Q: The target is a TusA family sulfurtransferase from Micrococcales, possibly one domain of it: MSAETPAGTEPSATGERVLLDNRRIPCAVGLIKAARTIADLESGTVLEIWSRDRFAPMEIPIWAERDGHLATALGRRGRWPTGYYVFEVVKDALPG

The starting binder is a nanobody, numbered sequentially: EVQLVESGGGLVQAGGSLRLSCVASGIGANLYAMAWYRQPPGNERDWVATIVRDRTNYADSVKGRFTVSRDNAKNTLYLQMNSLEPEDTATYYCWDYYNQIWGQGTLVTVSS

Here is the predicted structure of the unmutated complex.
């Protein structure tokens, strides 16, 4: 029995998921990589981003909104000082 | 030149509340994309809350306890902090994303 997402359901749940591990790079370079990565994805694909940059919780949502993507901050994984932020960015899913 | 000035910090007992203000002034000042950060003693600045247009996001450690809001008529960003814990002790800064400028900070000390 395949567990496929039905067509016409919310775009954020296509089932395809891509990880972008930005934990070892500065936010400016990380955003360039995120923009290039998401450009090649189908609408509705979830780009999961990991970042240690303290500005990521501001910059990722702003970038996503400008390009029409829906960013959700999932919180911090791990404990300080080695923890990192996790975001889900759904391509082309910004309401409106 | 945009300037940000935080206020409202102080000493408070655990379980208490404080409201911080961040007043923006100068040509080009607006509150479209703003954040609160905090710097605990001996640590780096860490994200607390963001408001971009009508969207807000909160760090897990403050969700349900802290609320960011703004009053555009007064060019003021607020942080309402409830149910304060000793771990909330820090210098709190507002940050304007588009102008890339910090305020000077306001100290919050939460005692047991």
């Amino acid at each position: 029995m395949s567990a496929e997402t039905p067509a016409g359901t919310e775009p954020s749940a296509t089932g395809e998921r891509v990880l972008l591990d930005n934990r070892r790079i500065p936010c400016a370079v990380g955003l360039i990589k995120a923009a290039r990565t998401i450009a090649d994805l189908e609408s509705g694909t979830v780009l999961e981003i990991w970042s240690r940059d303290r500005f990521a919780p501001m910059e990722i949502p702003i970038w996503a909104e400008r390009d029409g993507h829906l960013a959700t901050a999932l919180g911090r994984r791990g404990r300080w000082p080695t923890g990192y932020y996790v975001f889900e960015v759904v391509k082309d899913a910004l309401p409106g | 030149e945009v300037q940000l000035v935080e206020s409202g910090g102080g000493l408070v007992q655990a379980g208490g509340s404080l409201r911080l203000s961040c007043v923006a002034s100068g040509i080009g000042a607006n509150l479209y994309a703003m954040a609160w950060y905090r710097q605990p003693p001996g640590n780096e600045r860490d994200w607390v809350a963001t408001i971009v247009r009508d969207r807000t996001n909160y760090a897990d450690s403050v969700k349900g306890r802290f609320t960011v809001s703004r009053d555009n008529a007064k060019n003021t960003l607020y942080l309402q902090m409830n149910s304060l814990e000793p771990e909330d002790t820090a210098t709190y800064y507002c940050w304007d994303y588009y102008n890339q400028i910090w305020g000077q900070g306001t100290l919050v000390t939460v005692s047991s």

Where do they meet?

A: The binder's CDR2, CDR3 and framework cover the target's R54 and F55, the helix that follows, and neighboring strands. Structures and binding effects here are computational predictions, not measurements. Each mutant is compared with the template, the best design so far.

Q: Evaluate T50L: better binder, worse binder, or equivalent?

A: Far worse, by prediction. The binder's T50, in CDR2, rests against target M58. With leucine no reliable pose emerges, perhaps because it is too bulky there.

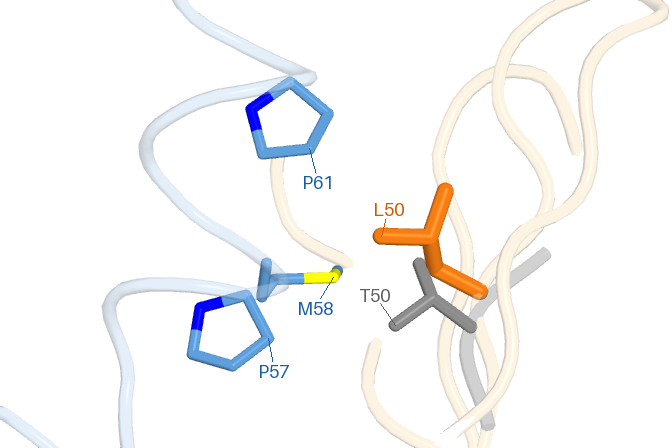
T50L beside target P57, M58 and P61, with the old side chain gray, the new orange and the target blue. Only one of the repeated predictions is pictured each time, with dashes for its possible hydrogen bonds; the text counts only contacts that most of the models share.

Q: True or false: R55V would cost some binding.

A: False; predicted binding improves, and this becomes the template. In CDR2, arginine lay against target L94, whereas valine meets L70, a plausible hydrophobic match. The binder's V52 also gains target P61 and E65, and its Y32 gains E65.

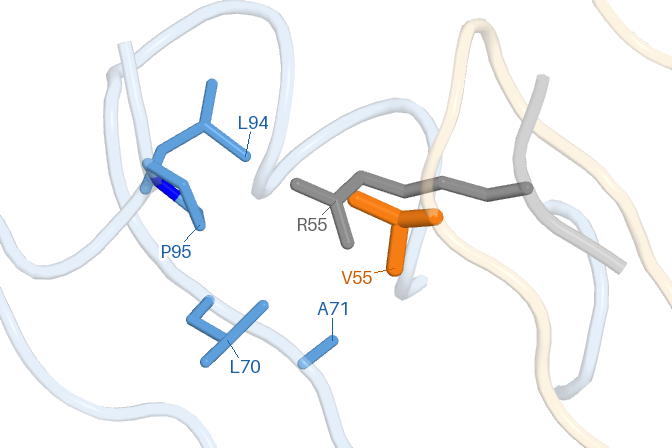
R55V with target L70 and L94.

Q: Would ordering Y97W give me a better binder?

A: No, an equivalent one is predicted, so the template stays. In CDR3, tryptophan keeps tyrosine's contacts with target M58 and I62 and hydrogen-bonds to E59. Binder Y37 loses target F55, possibly offsetting that bond.

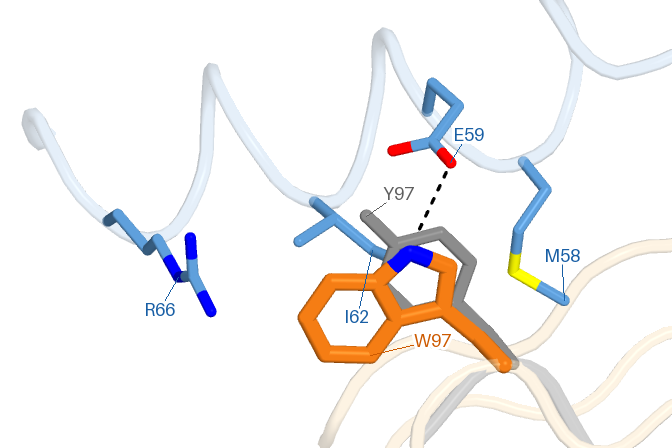
Y97W with target M58, E59 and I62.

Q: Would dropping V55R with W95L mean missing a better binder?

A: No, predicted binding declines sharply. V55 met target L70 and CDR3's W95 met M58; now no dependable pose appears. Since R55 merely restores the starting residue, shrinking W95 is the likely problem in this setting.

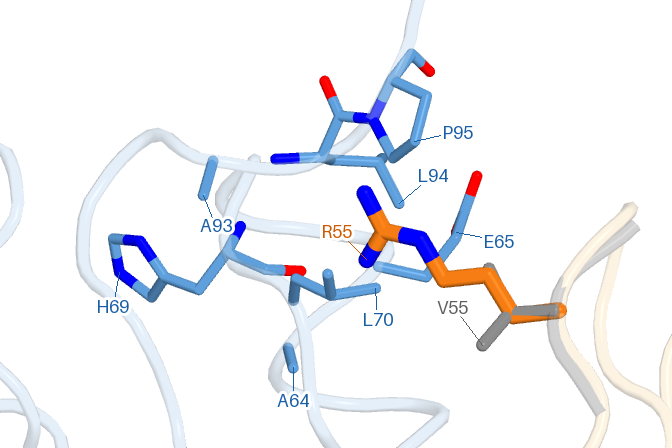
V55R laid onto the template's pose, near target E65, L70 and L94.

Q: Is W95M with Y97M an improvement?

A: No, a large predicted step backward, without a convincing pose. The two rings covered target M58, with Y97 also reaching E59 and I62. Flexible methionines may cover that surface poorly.

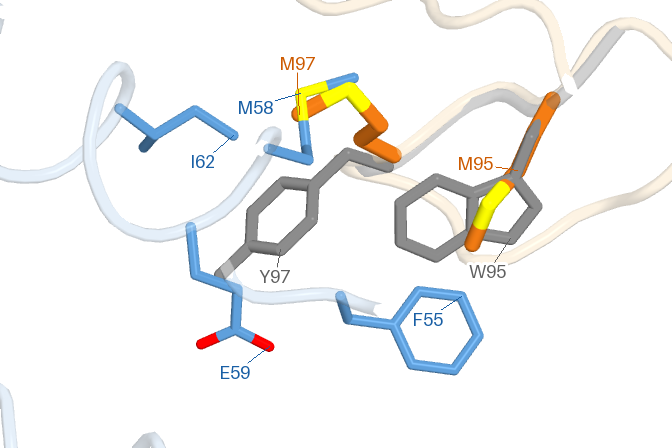
W95M and Y97M laid onto the template's pose, near target F55, M58 and I62.

Q: Evaluate V52L with W95L: better, worse, or equivalent?

A: Much worse, as modelled, with no settled pose. CDR2's V52 fits against target P61, I62 and E65, and W95 against M58. Leucine might crowd the helix at 52, but W95L is already suspect.

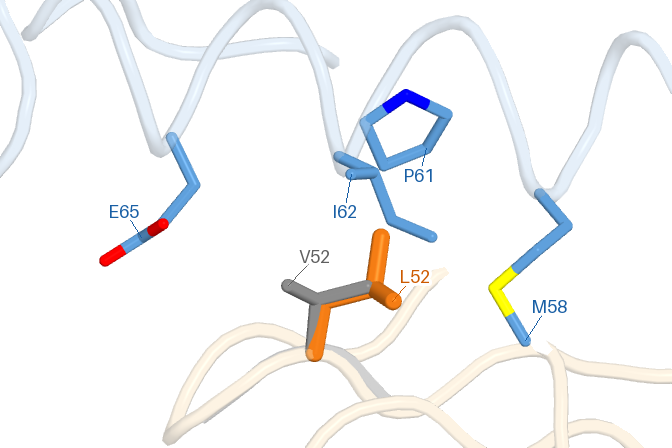
V52L laid onto the template's pose, near target P61, I62 and E65.

Q: True or false: N57F would cost binding.

A: True, a loss is predicted. CDR2's N57 hydrogen-bonds to the target backbone at A71 and A73. Phenylalanine cannot, and leans on P61 and A71 instead. The binder also loses its V55 contact with L70 and its Y32 packing on E65.

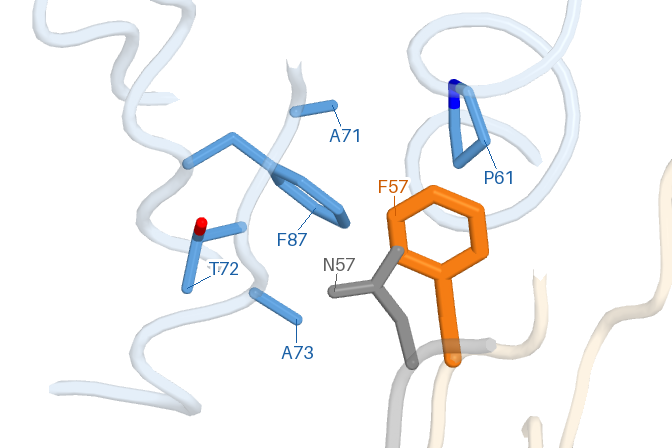
N57F with target P61, A71 and A73.

Q: Would ordering Y58V with Y97E get me a better binder?

A: No, a far worse one is expected, with no trustworthy pose. CDR2's Y58 only grazes target A73, while Y97 covers M58, E59 and I62. Glutamate could repel E59, though neither replacement is isolated.

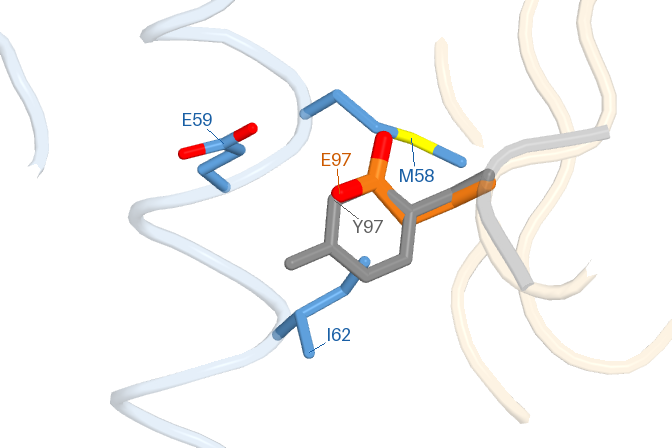
Y97E with target M58, E59 and I62.

Q: If I skip A33G with R53D, do I miss a better binder?

A: No, computed binding falls steeply and the pose becomes uncertain. CDR1's A33 touches target I62, and CDR2's R53 forms a salt bridge with E65. Glycine removes a methyl group and aspartate reverses the charge; either could be responsible.

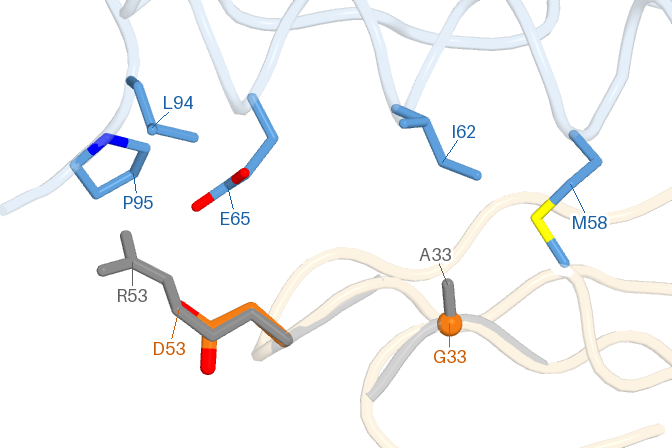
A33G and R53D laid onto the template's pose, near target I62 and E65.

Q: Does Y97F improve on the template?

A: No, it is a major predicted setback, with no reliable pose. Only the hydroxyl is removed from the ring covering target M58, E59 and I62. Polarity near E59 may matter, but the contacts don't explain so large an effect.

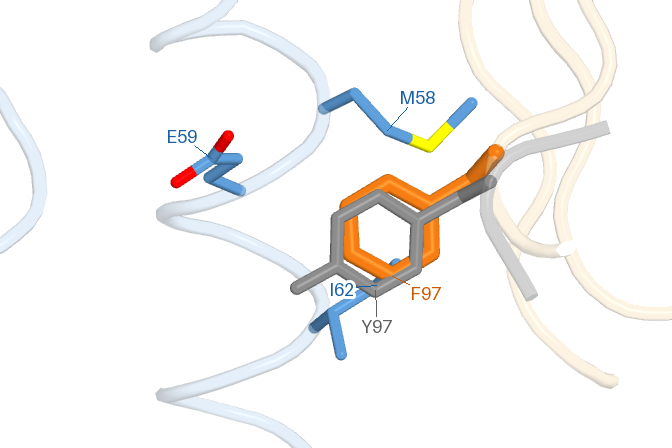
Y97F with target M58, E59 and I62.

Q: How does V52D compare: better, worse, or equivalent?

A: Far worse in the prediction, with no credible pose. Aspartate would bring negative charge against target P61 and I62 and beside acidic E65, probably a poor substitute for valine's packing.

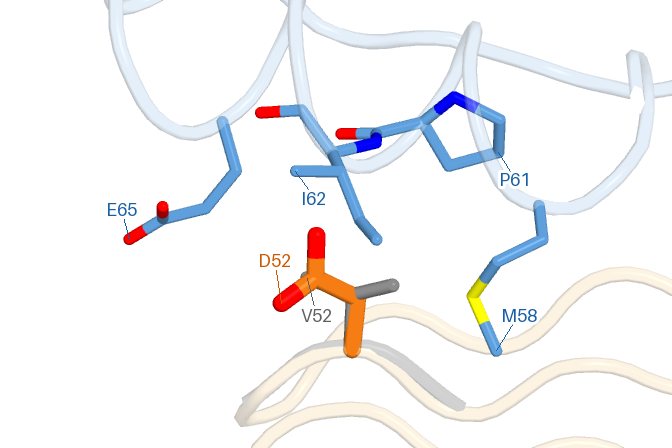
V52D laid onto the template's pose, near target P61, I62 and E65.

Q: True or false: T50A with Y58V would cost binding.

A: True, the predicted loss is large, and no firm pose remains. Alanine cannot make T50's hydrogen bond to the backbone of target P57 and offers M58 less surface. Y58 only brushes A73, but its replacement may contribute.

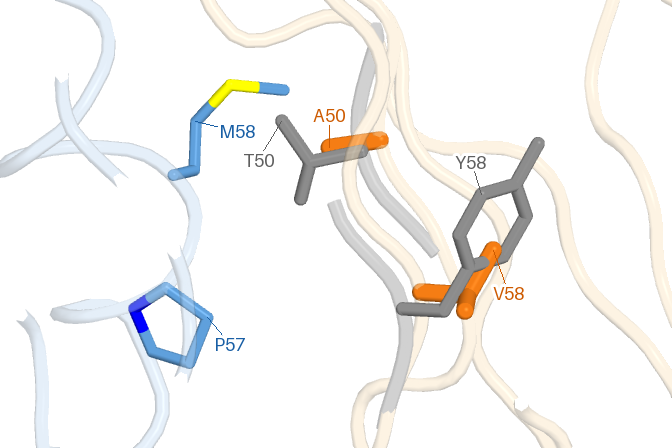
T50A and Y58V laid onto the template's pose, near target P57 and M58.

Q: Would ordering N30D with N57F give me a better binder?

A: No, a worse one is predicted. Position 30, in CDR1, has no lasting target contact either way. F57 again trades backbone hydrogen bonds for packing on P61 and A71. Binder Y98 gains a hydrogen bond to target R66, apparently without compensating.

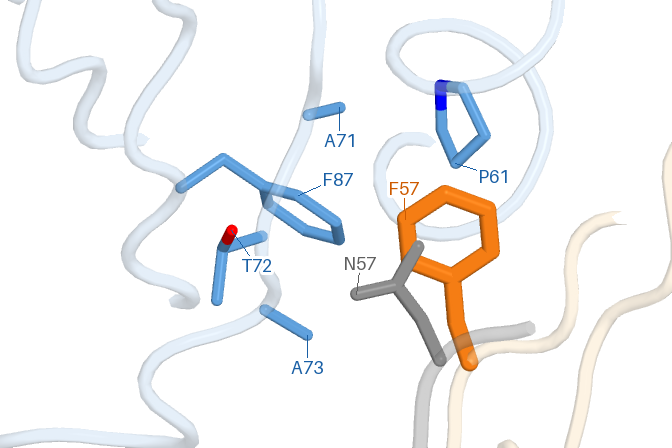
N57F with target P61, A71 and A73.

Q: Would leaving out Y32K with T50M mean missing a better binder?

A: No, modelled binding drops heavily, without a dependable pose. CDR1's Y32 packs and hydrogen-bonds with target E65. Lysine might suit that acid, so methionine disrupting T50's fit at P57 and M58 is the likelier, though unproven, cause.

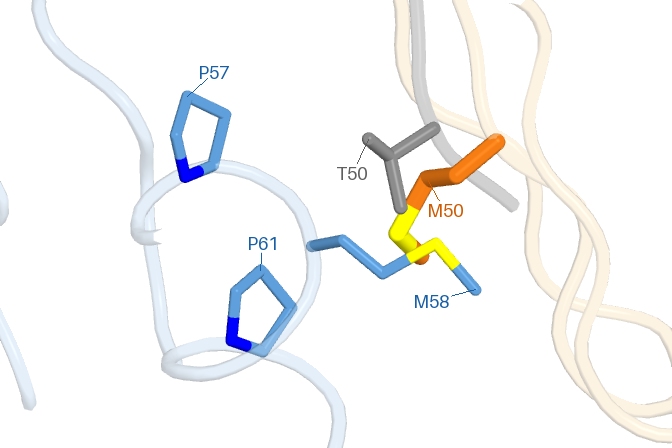
T50M with target P57, M58 and P61.

Q: Is Y32E an improvement?

A: No, a big step backward is predicted. Tyrosine's contacts with target E65 vanish, and glutamate finds no steady partner, plausibly through charge repulsion. Binder V52 also loses target P61.

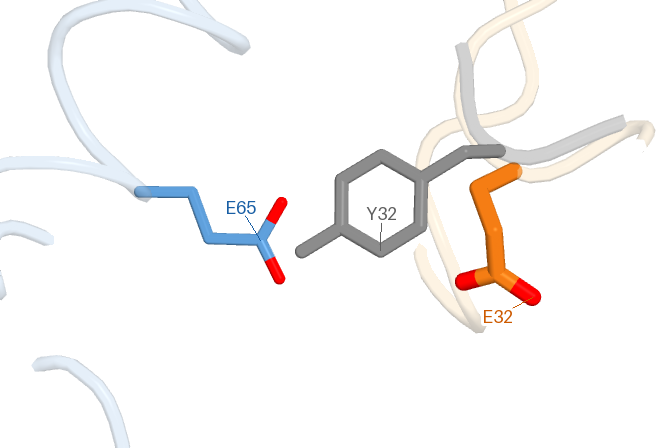
Y32E with target E65.

Q: Evaluate W95L with Y97W: better, worse, or equivalent?

A: Better, by prediction, and both enter the template. W95 lay against target M58, while leucine only skims F55 and M58. W97 covers M58, E59 and I62 as tyrosine did, and adds F55. Y97W alone was neutral, so the smaller residue may be making room for the larger ring.

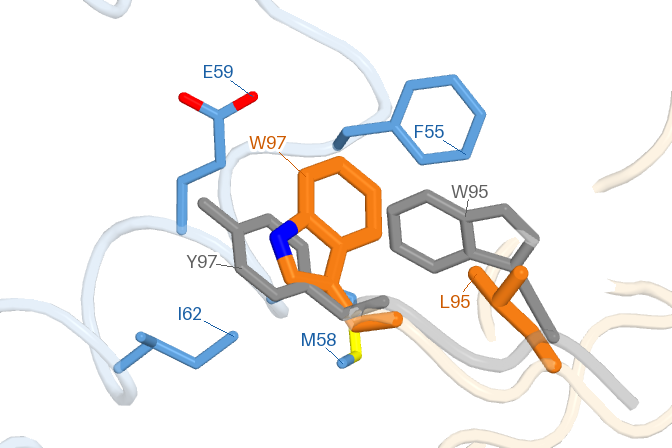
W95L and Y97W with target F55, M58, E59 and I62.

Q: True or false: V55R with N57F would cost binding.

A: False; predicted binding rises, giving a new template. R55 exchanges valine's packing on target L70 for glancing contact with E65, L70 and L94. F57 again gives up backbone bonds to rest on P61 and A71. Meanwhile binder L95 settles against M58, W97 hydrogen-bonds to E59 and R53 packs against E65, though Y32 loses its bond to E65. Both replacements were unfavorable earlier, so their value seems to depend on each other or on the altered CDR3.

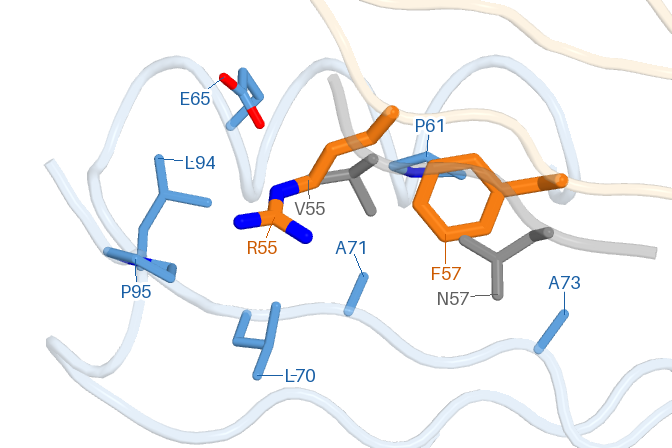
V55R and N57F with target P61, L70, A71 and L94.

Q: Would ordering T50E give me a better binder?

A: No, a far worse one is expected, with no convincing pose. A longer, charged side chain probably cannot reproduce threonine's close fit against target M58 and its bond to the P57 backbone.

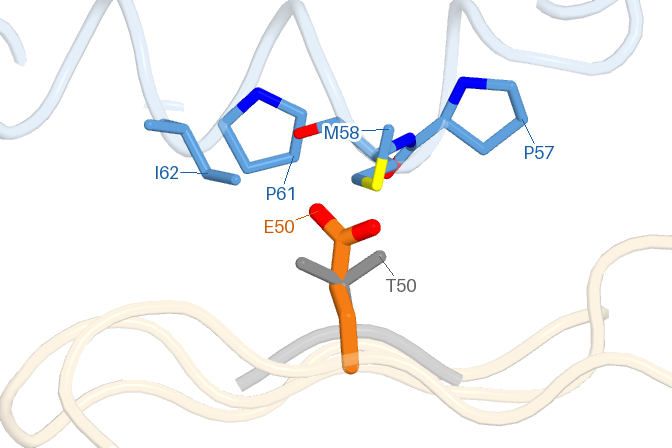
T50E laid onto the template's pose, near target P57, M58 and P61.

Q: Which design comes out best?

A: The one carrying N57F, W95L and Y97W, with R55 restored. It is predicted to bind far better than the start, with a confidently modelled interface: EVQLVESGGGLVQAGGSLRLSCVASGIGANLYAMAWYRQPPGNERDWVATIVRDRTFYADSVKGRFTVSRDNAKNTLYLQMNSLEPEDTATYYCLDWYNQIWGQGTLVTVSS

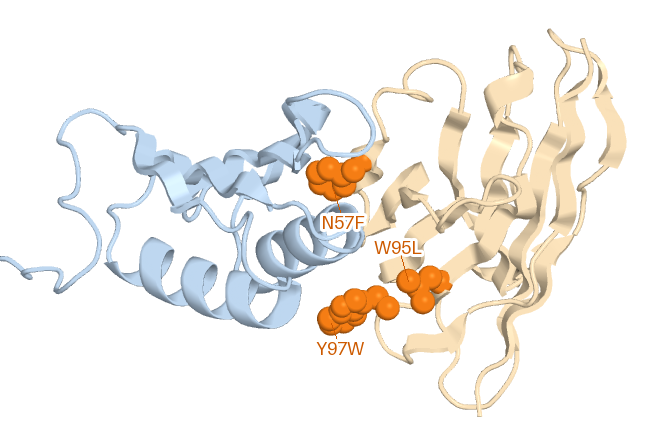
The final complex, with the target pale blue, the binder pale orange and side chains differing from the start as orange spheres.

Q: What does this target want from a binder?

A: The predictions favor covering its hydrophobic F55, P57, M58, P61 and I62 while satisfying nearby polar groups. On the binder, that means threonine at 50 for the P57 backbone, compact A33 and V52 against the helix, and positive R53 for E65. L95 works paired with W97, which spans M58, I62 and R66 and hydrogen-bonds to E59. Framework W47 covers P57, Y37 and W102 meet F55, and Y37 and D60 bond to the target backbone. F57 is favored only alongside R55, L95 and W97.

The predictions disfavor longer side chains at 50, acids at 32 or 52 near target E65, phenylalanine at 97, and shrinking W95 without tryptophan at 97.